Reshaping a nanobody against CspD

A lone tryptophan sits on a strand of the cold shock-like protein CspD from Pseudomonadota, on a face rich in aromatic rings and bordered by lysines. That face was the target for a 124-residue nanobody. Every structure and binding effect described here was computed, and none was measured.

Target sequence: MYTGMVKWFNNAKGYGFILSEDGGGDIFAHYSAIDMDGYKTLKAGQTVTFETEQGPKGLHATQIQAVEPQTEKQPSPEQQEPELAAN

Starting nanobody: QVQLVESGGGLVQTGDSLRLSCAASGRTFSLVEMGWFRQAPGKERELVAAIFLYLEDTYYADFAKGRFTISRDNAKNMLYLRMSSLKPEDTAVYYCAAEDKDGPSEDLKDANYWGQGTQVTVSS

Modelled complex:
């Protein structure tokens, strides 16, 4: 299990990148890897926990879970402004 | 820096097929999305097709579905657009565009990198 901060996440397209705390570079994040109920989205600066797997261009994050120390531990859709991206 | 160079445009007749190429060079490992846009005289530039490089997912404008195919050769850093059943309304300058993972725009239409364009003219 790794911890990182969301570098950016494009809600319309449903993808972005996470910066791991250990400085290991950018890790690709797709909305389908977000392990949360409701809206599957991320915000820049958000702290997350995740696992990794090798993808075609580099590491992909899996089992992404939000960490919200200033609010509830399980963020609700009403507390997250971004929309889920769909193709 | 990434440089994009389109090729393969030309004059063809209605019903013909044509394959456009886009050669990417430079810091290409940082790219996350590429696509094709077109601009006809008197019209705004519009999306034709795009591909997400990390997922190899593709998407198409409605007018392109069933007639155009976007593809990529990862080893050669080439992006392709195969166009079939061409019509006079497909006449436009076709542009290659790419987004960088380090500072992407919110939409590919405002992408970091653009080619110079290649003219496609479809006669009736």

Numbering runs sequentially along each chain and follows no antibody scheme. At the start, the binder's CDR1 loop met target K13, Y15, F17 and K57. CDR2 lay against Y15, F17, F28, H30 and K57, while CDR3 reached K7, W8, F17 and D26. A script made each candidate by swapping residues in the running best.

The first candidate combined F52W, L53I and Y54F in CDR2, and the predicted effect on binding was a reduction. Binder F52 had rested on target Y15, L53 on K57, and Y54 on F17, F28 and K57. Although the swaps were conservative, the variant could not be placed reliably, leaving no new contacts to explain the loss.

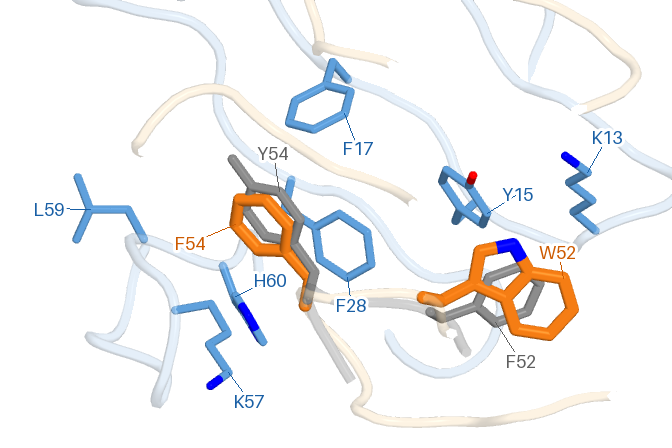
Y54F and F52W near target Y15, F17, F28 and K57, with old side chains in gray, new ones in orange and target residues in blue. In every panel, a dashed line is a polar contact in that particular model; the text goes by what most predictions agree on, which may be fewer bonds.

G103R and S105V, placed in CDR3 of the starting design, seemed favorable to modelled binding. Position 103 had no lasting target contact before or after. Binder S105 had only grazed target N10, whereas V105 made a backbone hydrogen bond to it, and binder E99 gained a salt bridge to target K13. The pair may have settled the loop into a better shape, and both were carried forward.

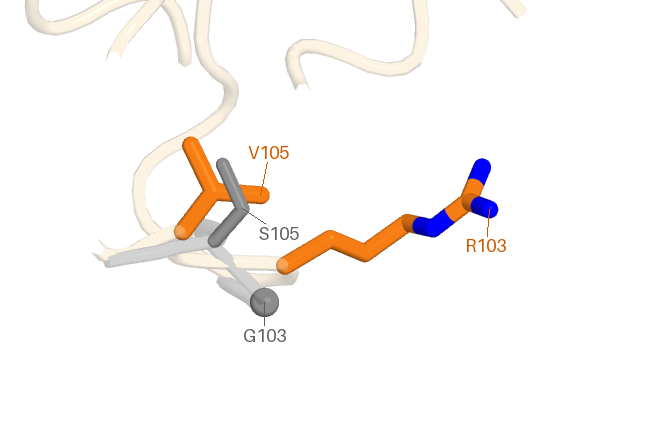
S105V and G103R, with no target residue close enough to be drawn.

With L53W, Y54F and L55T installed, the nanobody was predicted to be an inferior binder. In the running best, L53 leaned on target K57, L55 covered F28 and H30, and Y54 supplemented its packing with a backbone hydrogen bond to H60. The variant had no dependable pose, and the three swaps could not be judged separately.

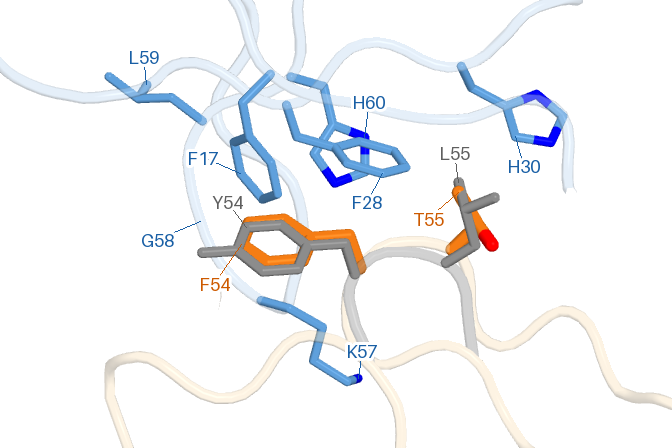
Y54F and L55T beside target F17, F28, H30 and H60.

Given F52Y alone, the binder was computed to bind far more readily. In CDR2, F52 had by now been touching target K13 and Y15, while Y52 touched only Y15, so the contacts do not explain the gain. Tyrosine adds just a hydroxyl, and one inference is that a polar tip suits this spot near a lysine and another tyrosine. The swap joined the running best.

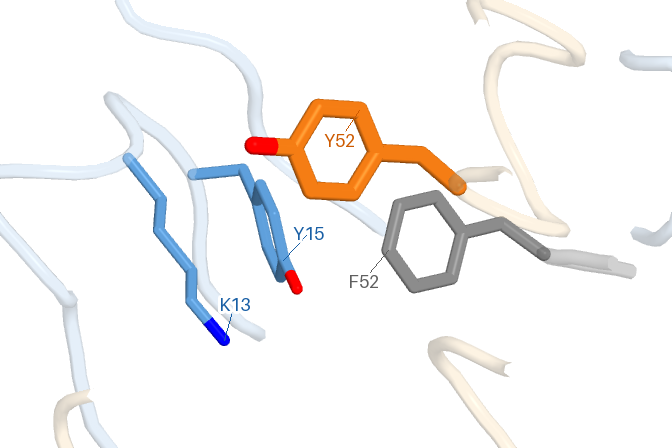
F52Y beside target K13 and Y15.

The binder bearing Y52Q performed about like the running best in the predictions. Glutamine kept the contact with target Y15 and also reached F28. An aromatic ring therefore seemed dispensable here, and the polar end shared by glutamine and tyrosine may be what phenylalanine lacked. Y52 stayed.

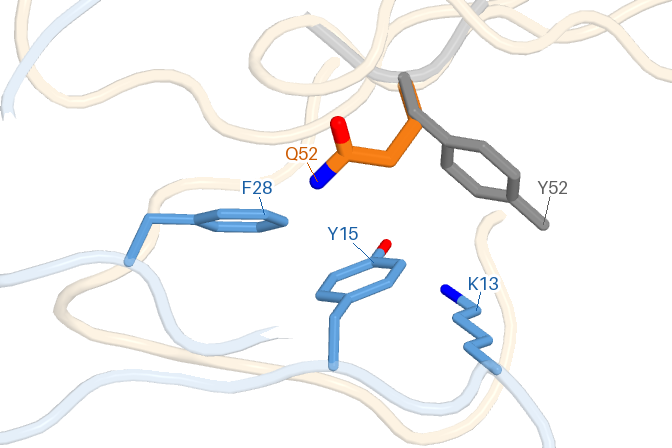
Y52Q with target K13, Y15 and F28.

Next came E99D and D102E in CDR3, and modelled binding dropped sharply. Shortening binder E99 by one carbon removed its salt bridge to target K13. E102, like the aspartate before it, paired with target K7 while sitting near the similarly charged D26. The lost bridge is the likelier cause, though neither swap was tested alone.

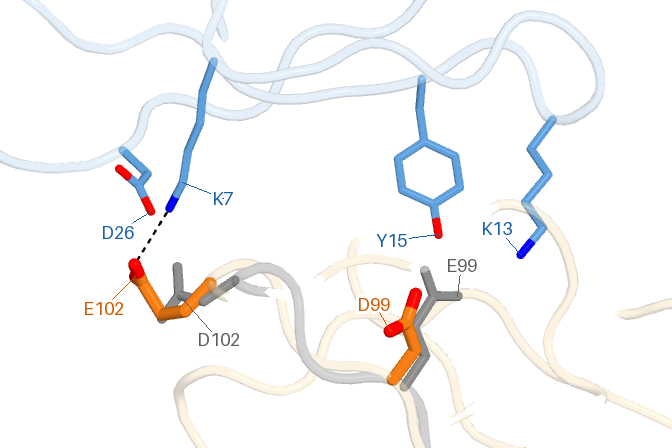
D102E and E99D with target K7, K13, Y15 and D26.

The computed effect of E33M and L55K, judged against the running best, was a large reduction in binding. E33 in CDR1 had formed a salt bridge with target K13, and L55 in CDR2 had lain against F28 and H30. No trustworthy pose emerged. Removing a charge partner or putting a charge against those rings could each have been costly.

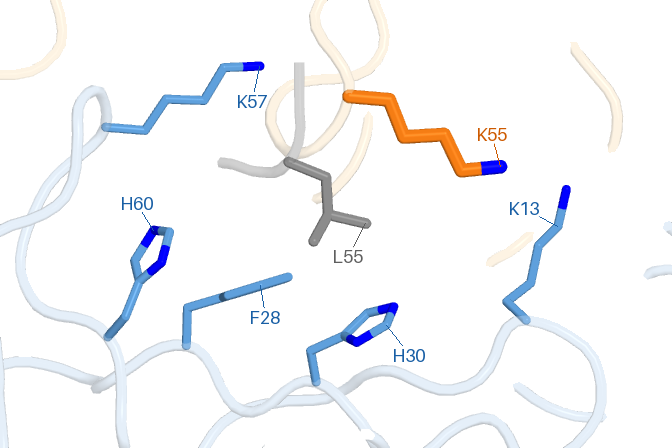
L55K with target F28, H30 and H60.

E33R, Y54F and D102S, one in each binding loop, appeared strongly unfavorable to predicted binding. Binder E33 and D102 had paired with target K13 and K7, and Y54 had sat against F17, F28 and K57. The new arrangement was uncertain, but losing two acids and adding an arginine plausibly suited this lysine-bordered face poorly.

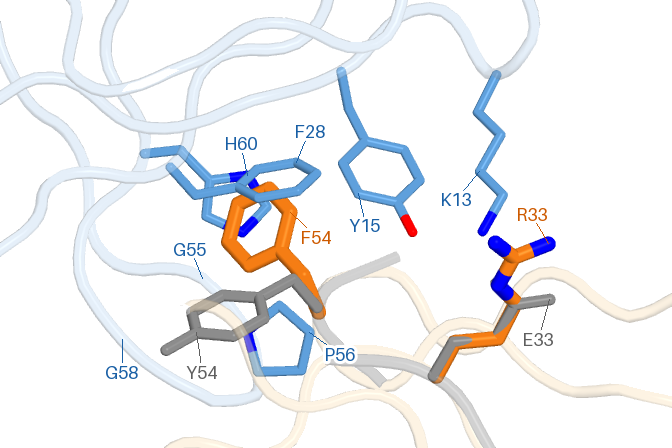
Y54F and E33R laid onto the earlier design's pose, near target K13, Y15, F28 and H60.

With L31R and P104S in place, the nanobody was expected to be a far weaker binder. L31 in CDR1 had only brushed target K57, while P104 in CDR3 had rested on the tryptophan, W8. The variant could not be positioned with confidence. Arginine may have repelled the lysine, and serine would give up proline's rigidity and its nonpolar surface against the ring.

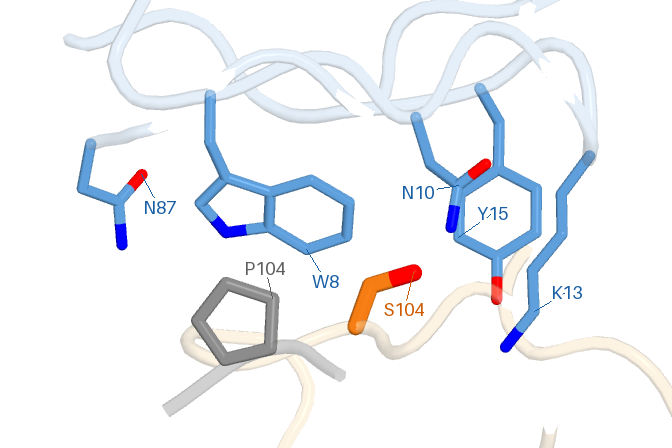
P104S laid onto the earlier design's pose, near target W8 and N10.

Carrying L53D and E56V in CDR2, the binder engaged the target much less readily in the model. D53 exchanged leucine's packing against target K57 for a salt bridge, and binder T28 gained a backbone hydrogen bond to the same lysine. V56, however, lost the contact E56 had made with target P56. The new polar bonds apparently did not repay the lost packing, perhaps because exposed charges are already well served by water.

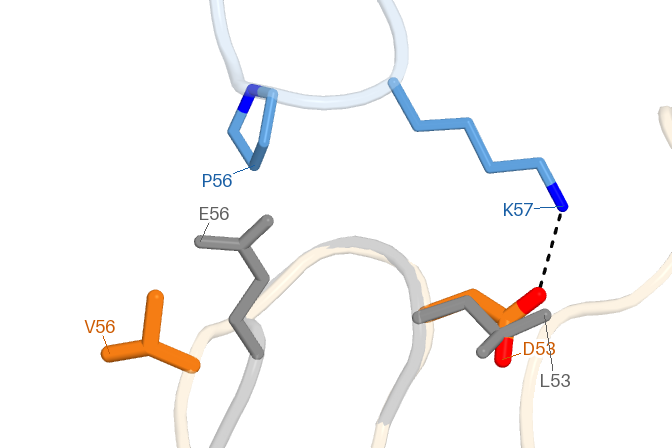
L53D and E56V beside target P56 and K57.

The binder bearing L31D alone fell far short of the running best in predicted binding. This CDR1 leucine had made only glancing contact with target K57, yet aspartate left the complex without a reliable pose. So light a contact does not explain the loss. Leucine may help shape its own loop, which would also fit the earlier result with L31R.

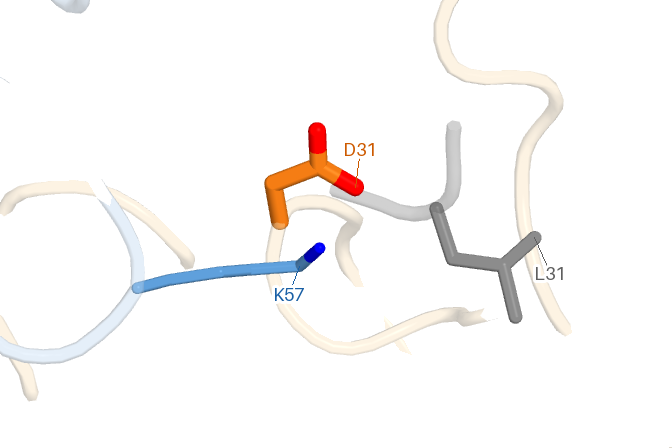
L31D laid onto the earlier design's pose, beside target K57.

When E56N and D107Y were tried, modelled binding held roughly steady. In CDR2, N56 only skimmed target P56, where glutamate had packed against it. In CDR3, position 107 stayed at the fringe of target K13 with either side chain. Neither acid seemed essential, and the running best was left unchanged.

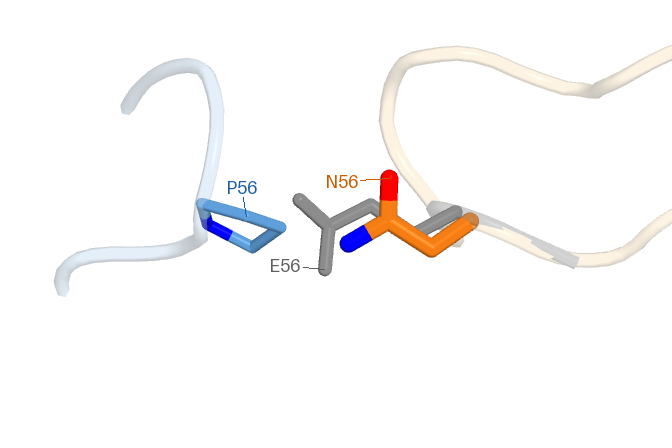
E56N beside target P56.

The predicted effect of L31W, Y52F and P104I was a steep reduction in binding. Binder W31 still only grazed target K57, F52 touched Y15 and added F28, and I104 took over proline's contact with W8. These contacts offer no clear cause. Undoing the favorable F52Y probably contributed, although the two bulkier side chains may have too.

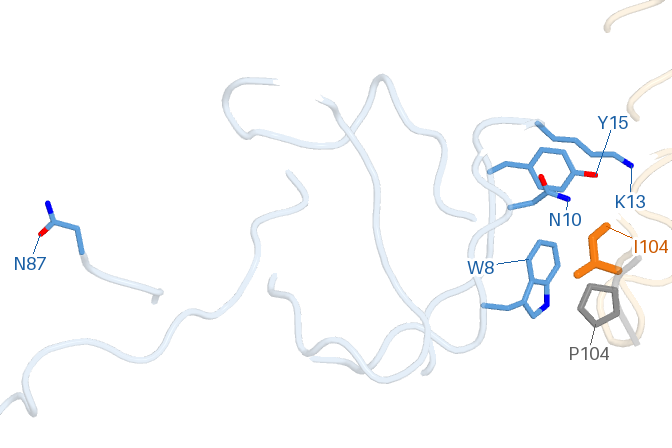
P104I with target W8, N10, K13 and Y15.

Y54S and L55V, placed in CDR2 of the running best, looked highly unfavorable to computed binding. Together, binder Y54 and L55 had covered target F17, F28, H30 and K57. No convincing pose was found, but two smaller side chains would presumably leave much of that broad surface uncovered.

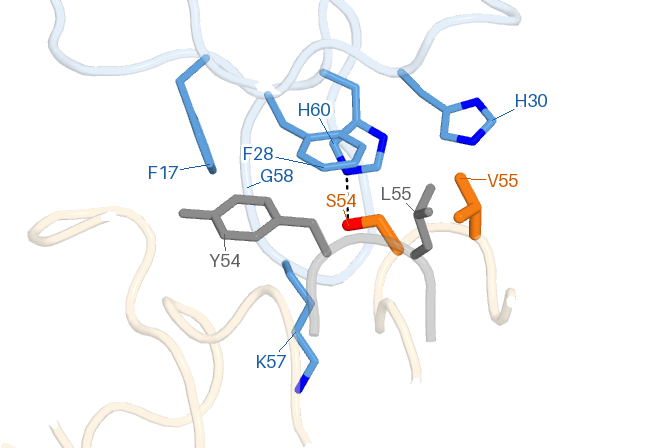
Y54S and L55V with target F17, F28, H30 and K57.

With L55V, P104F and L108F installed, the nanobody was predicted to be a much poorer binder. V55 retained leucine's partners, target F28 and H30. In CDR3, F104 kept W8 and added N10, while F108 remained marginal to K13. The contacts alone do not account for the drop; valine's shorter reach or the loss of proline's stiffness might.

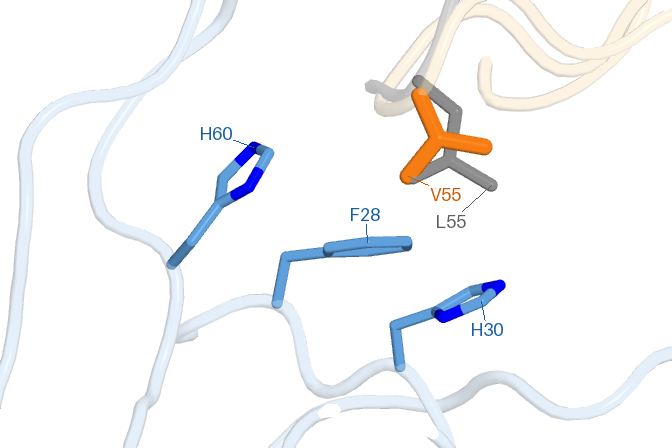
L55V beside target F28, H30 and H60.

Given F29S, D57T and D102E, the binder was modelled to bind more readily. S29 in CDR1 kept the backbone hydrogen bond to target K57, and position 57 in the binder's CDR2 still made no lasting contact. E102 remained paired with target K7 and close to D26. Elsewhere, binder Y52 gained packing against target K13, and binder K101 no longer sat close to the positive charge of target K7. That same repulsion had also vanished in the much poorer E99D and D102E candidate, so relieving it was no guarantee of a gain. No single swap could be credited, and all three were kept.

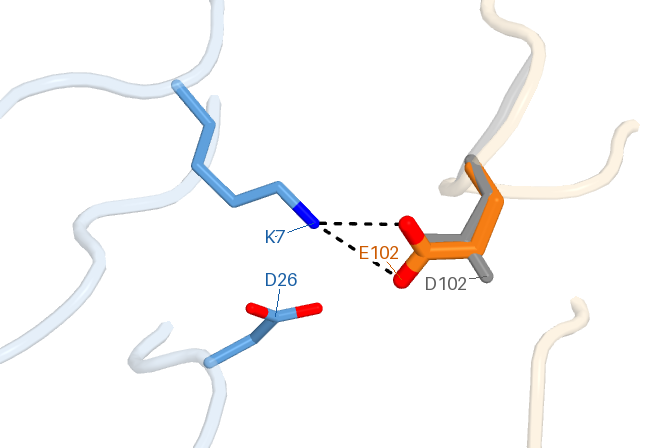
D102E beside target K7 and D26.

That candidate was the overall best, carrying F29S, F52Y, D57T, D102E, G103R and S105V. Its predicted binding was far better than that of the starting design, and its interface was modelled with confidence.

Final nanobody: QVQLVESGGGLVQTGDSLRLSCAASGRTSSLVEMGWFRQAPGKERELVAAIYLYLETTYYADFAKGRFTISRDNAKNMLYLRMSSLKPEDTAVYYCAAEDKERPVEDLKDANYWGQGTQVTVSS

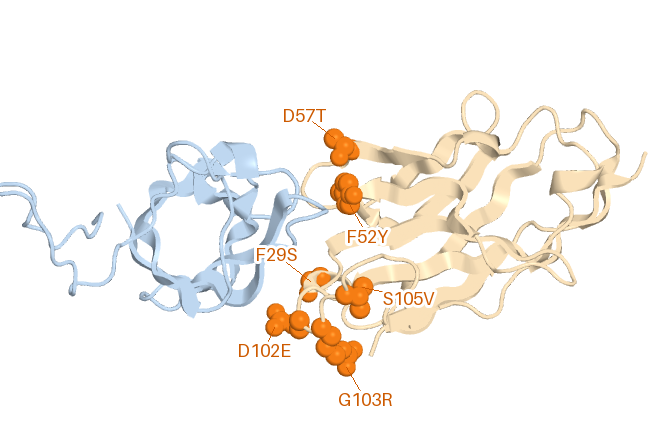
The whole final complex, with the target in pale blue, the binder in pale orange and side chains that differ from the start as orange spheres.

The predictions favored a binder that covers CspD's aromatic face with nonpolar surface: V32 against target Y15 and F17, Y54 against F17 and F28, L55 against F28 and H30, and P104 against W8, with L53 alongside on K57. At binder position 52, next to target Y15, they favored a side chain with a polar end, either tyrosine or glutamine.

Around that patch, the favored design matched the target's charges. Binder E33 and E99 paired with target K13, an acid at 102 with K7, and K101 with D26. Backbone hydrogen bonds secured the edges, linking binder positions 29 and 31 to target K57, and 105 and 106 to N10.

The predictions argued against aspartate in place of binder L31 and phenylalanine at 52. With less certainty, since those swaps came in groups, they also argued against removing or shortening the acids that reach target K13, and against replacing binder L53, Y54, L55 or P104, even with similar side chains.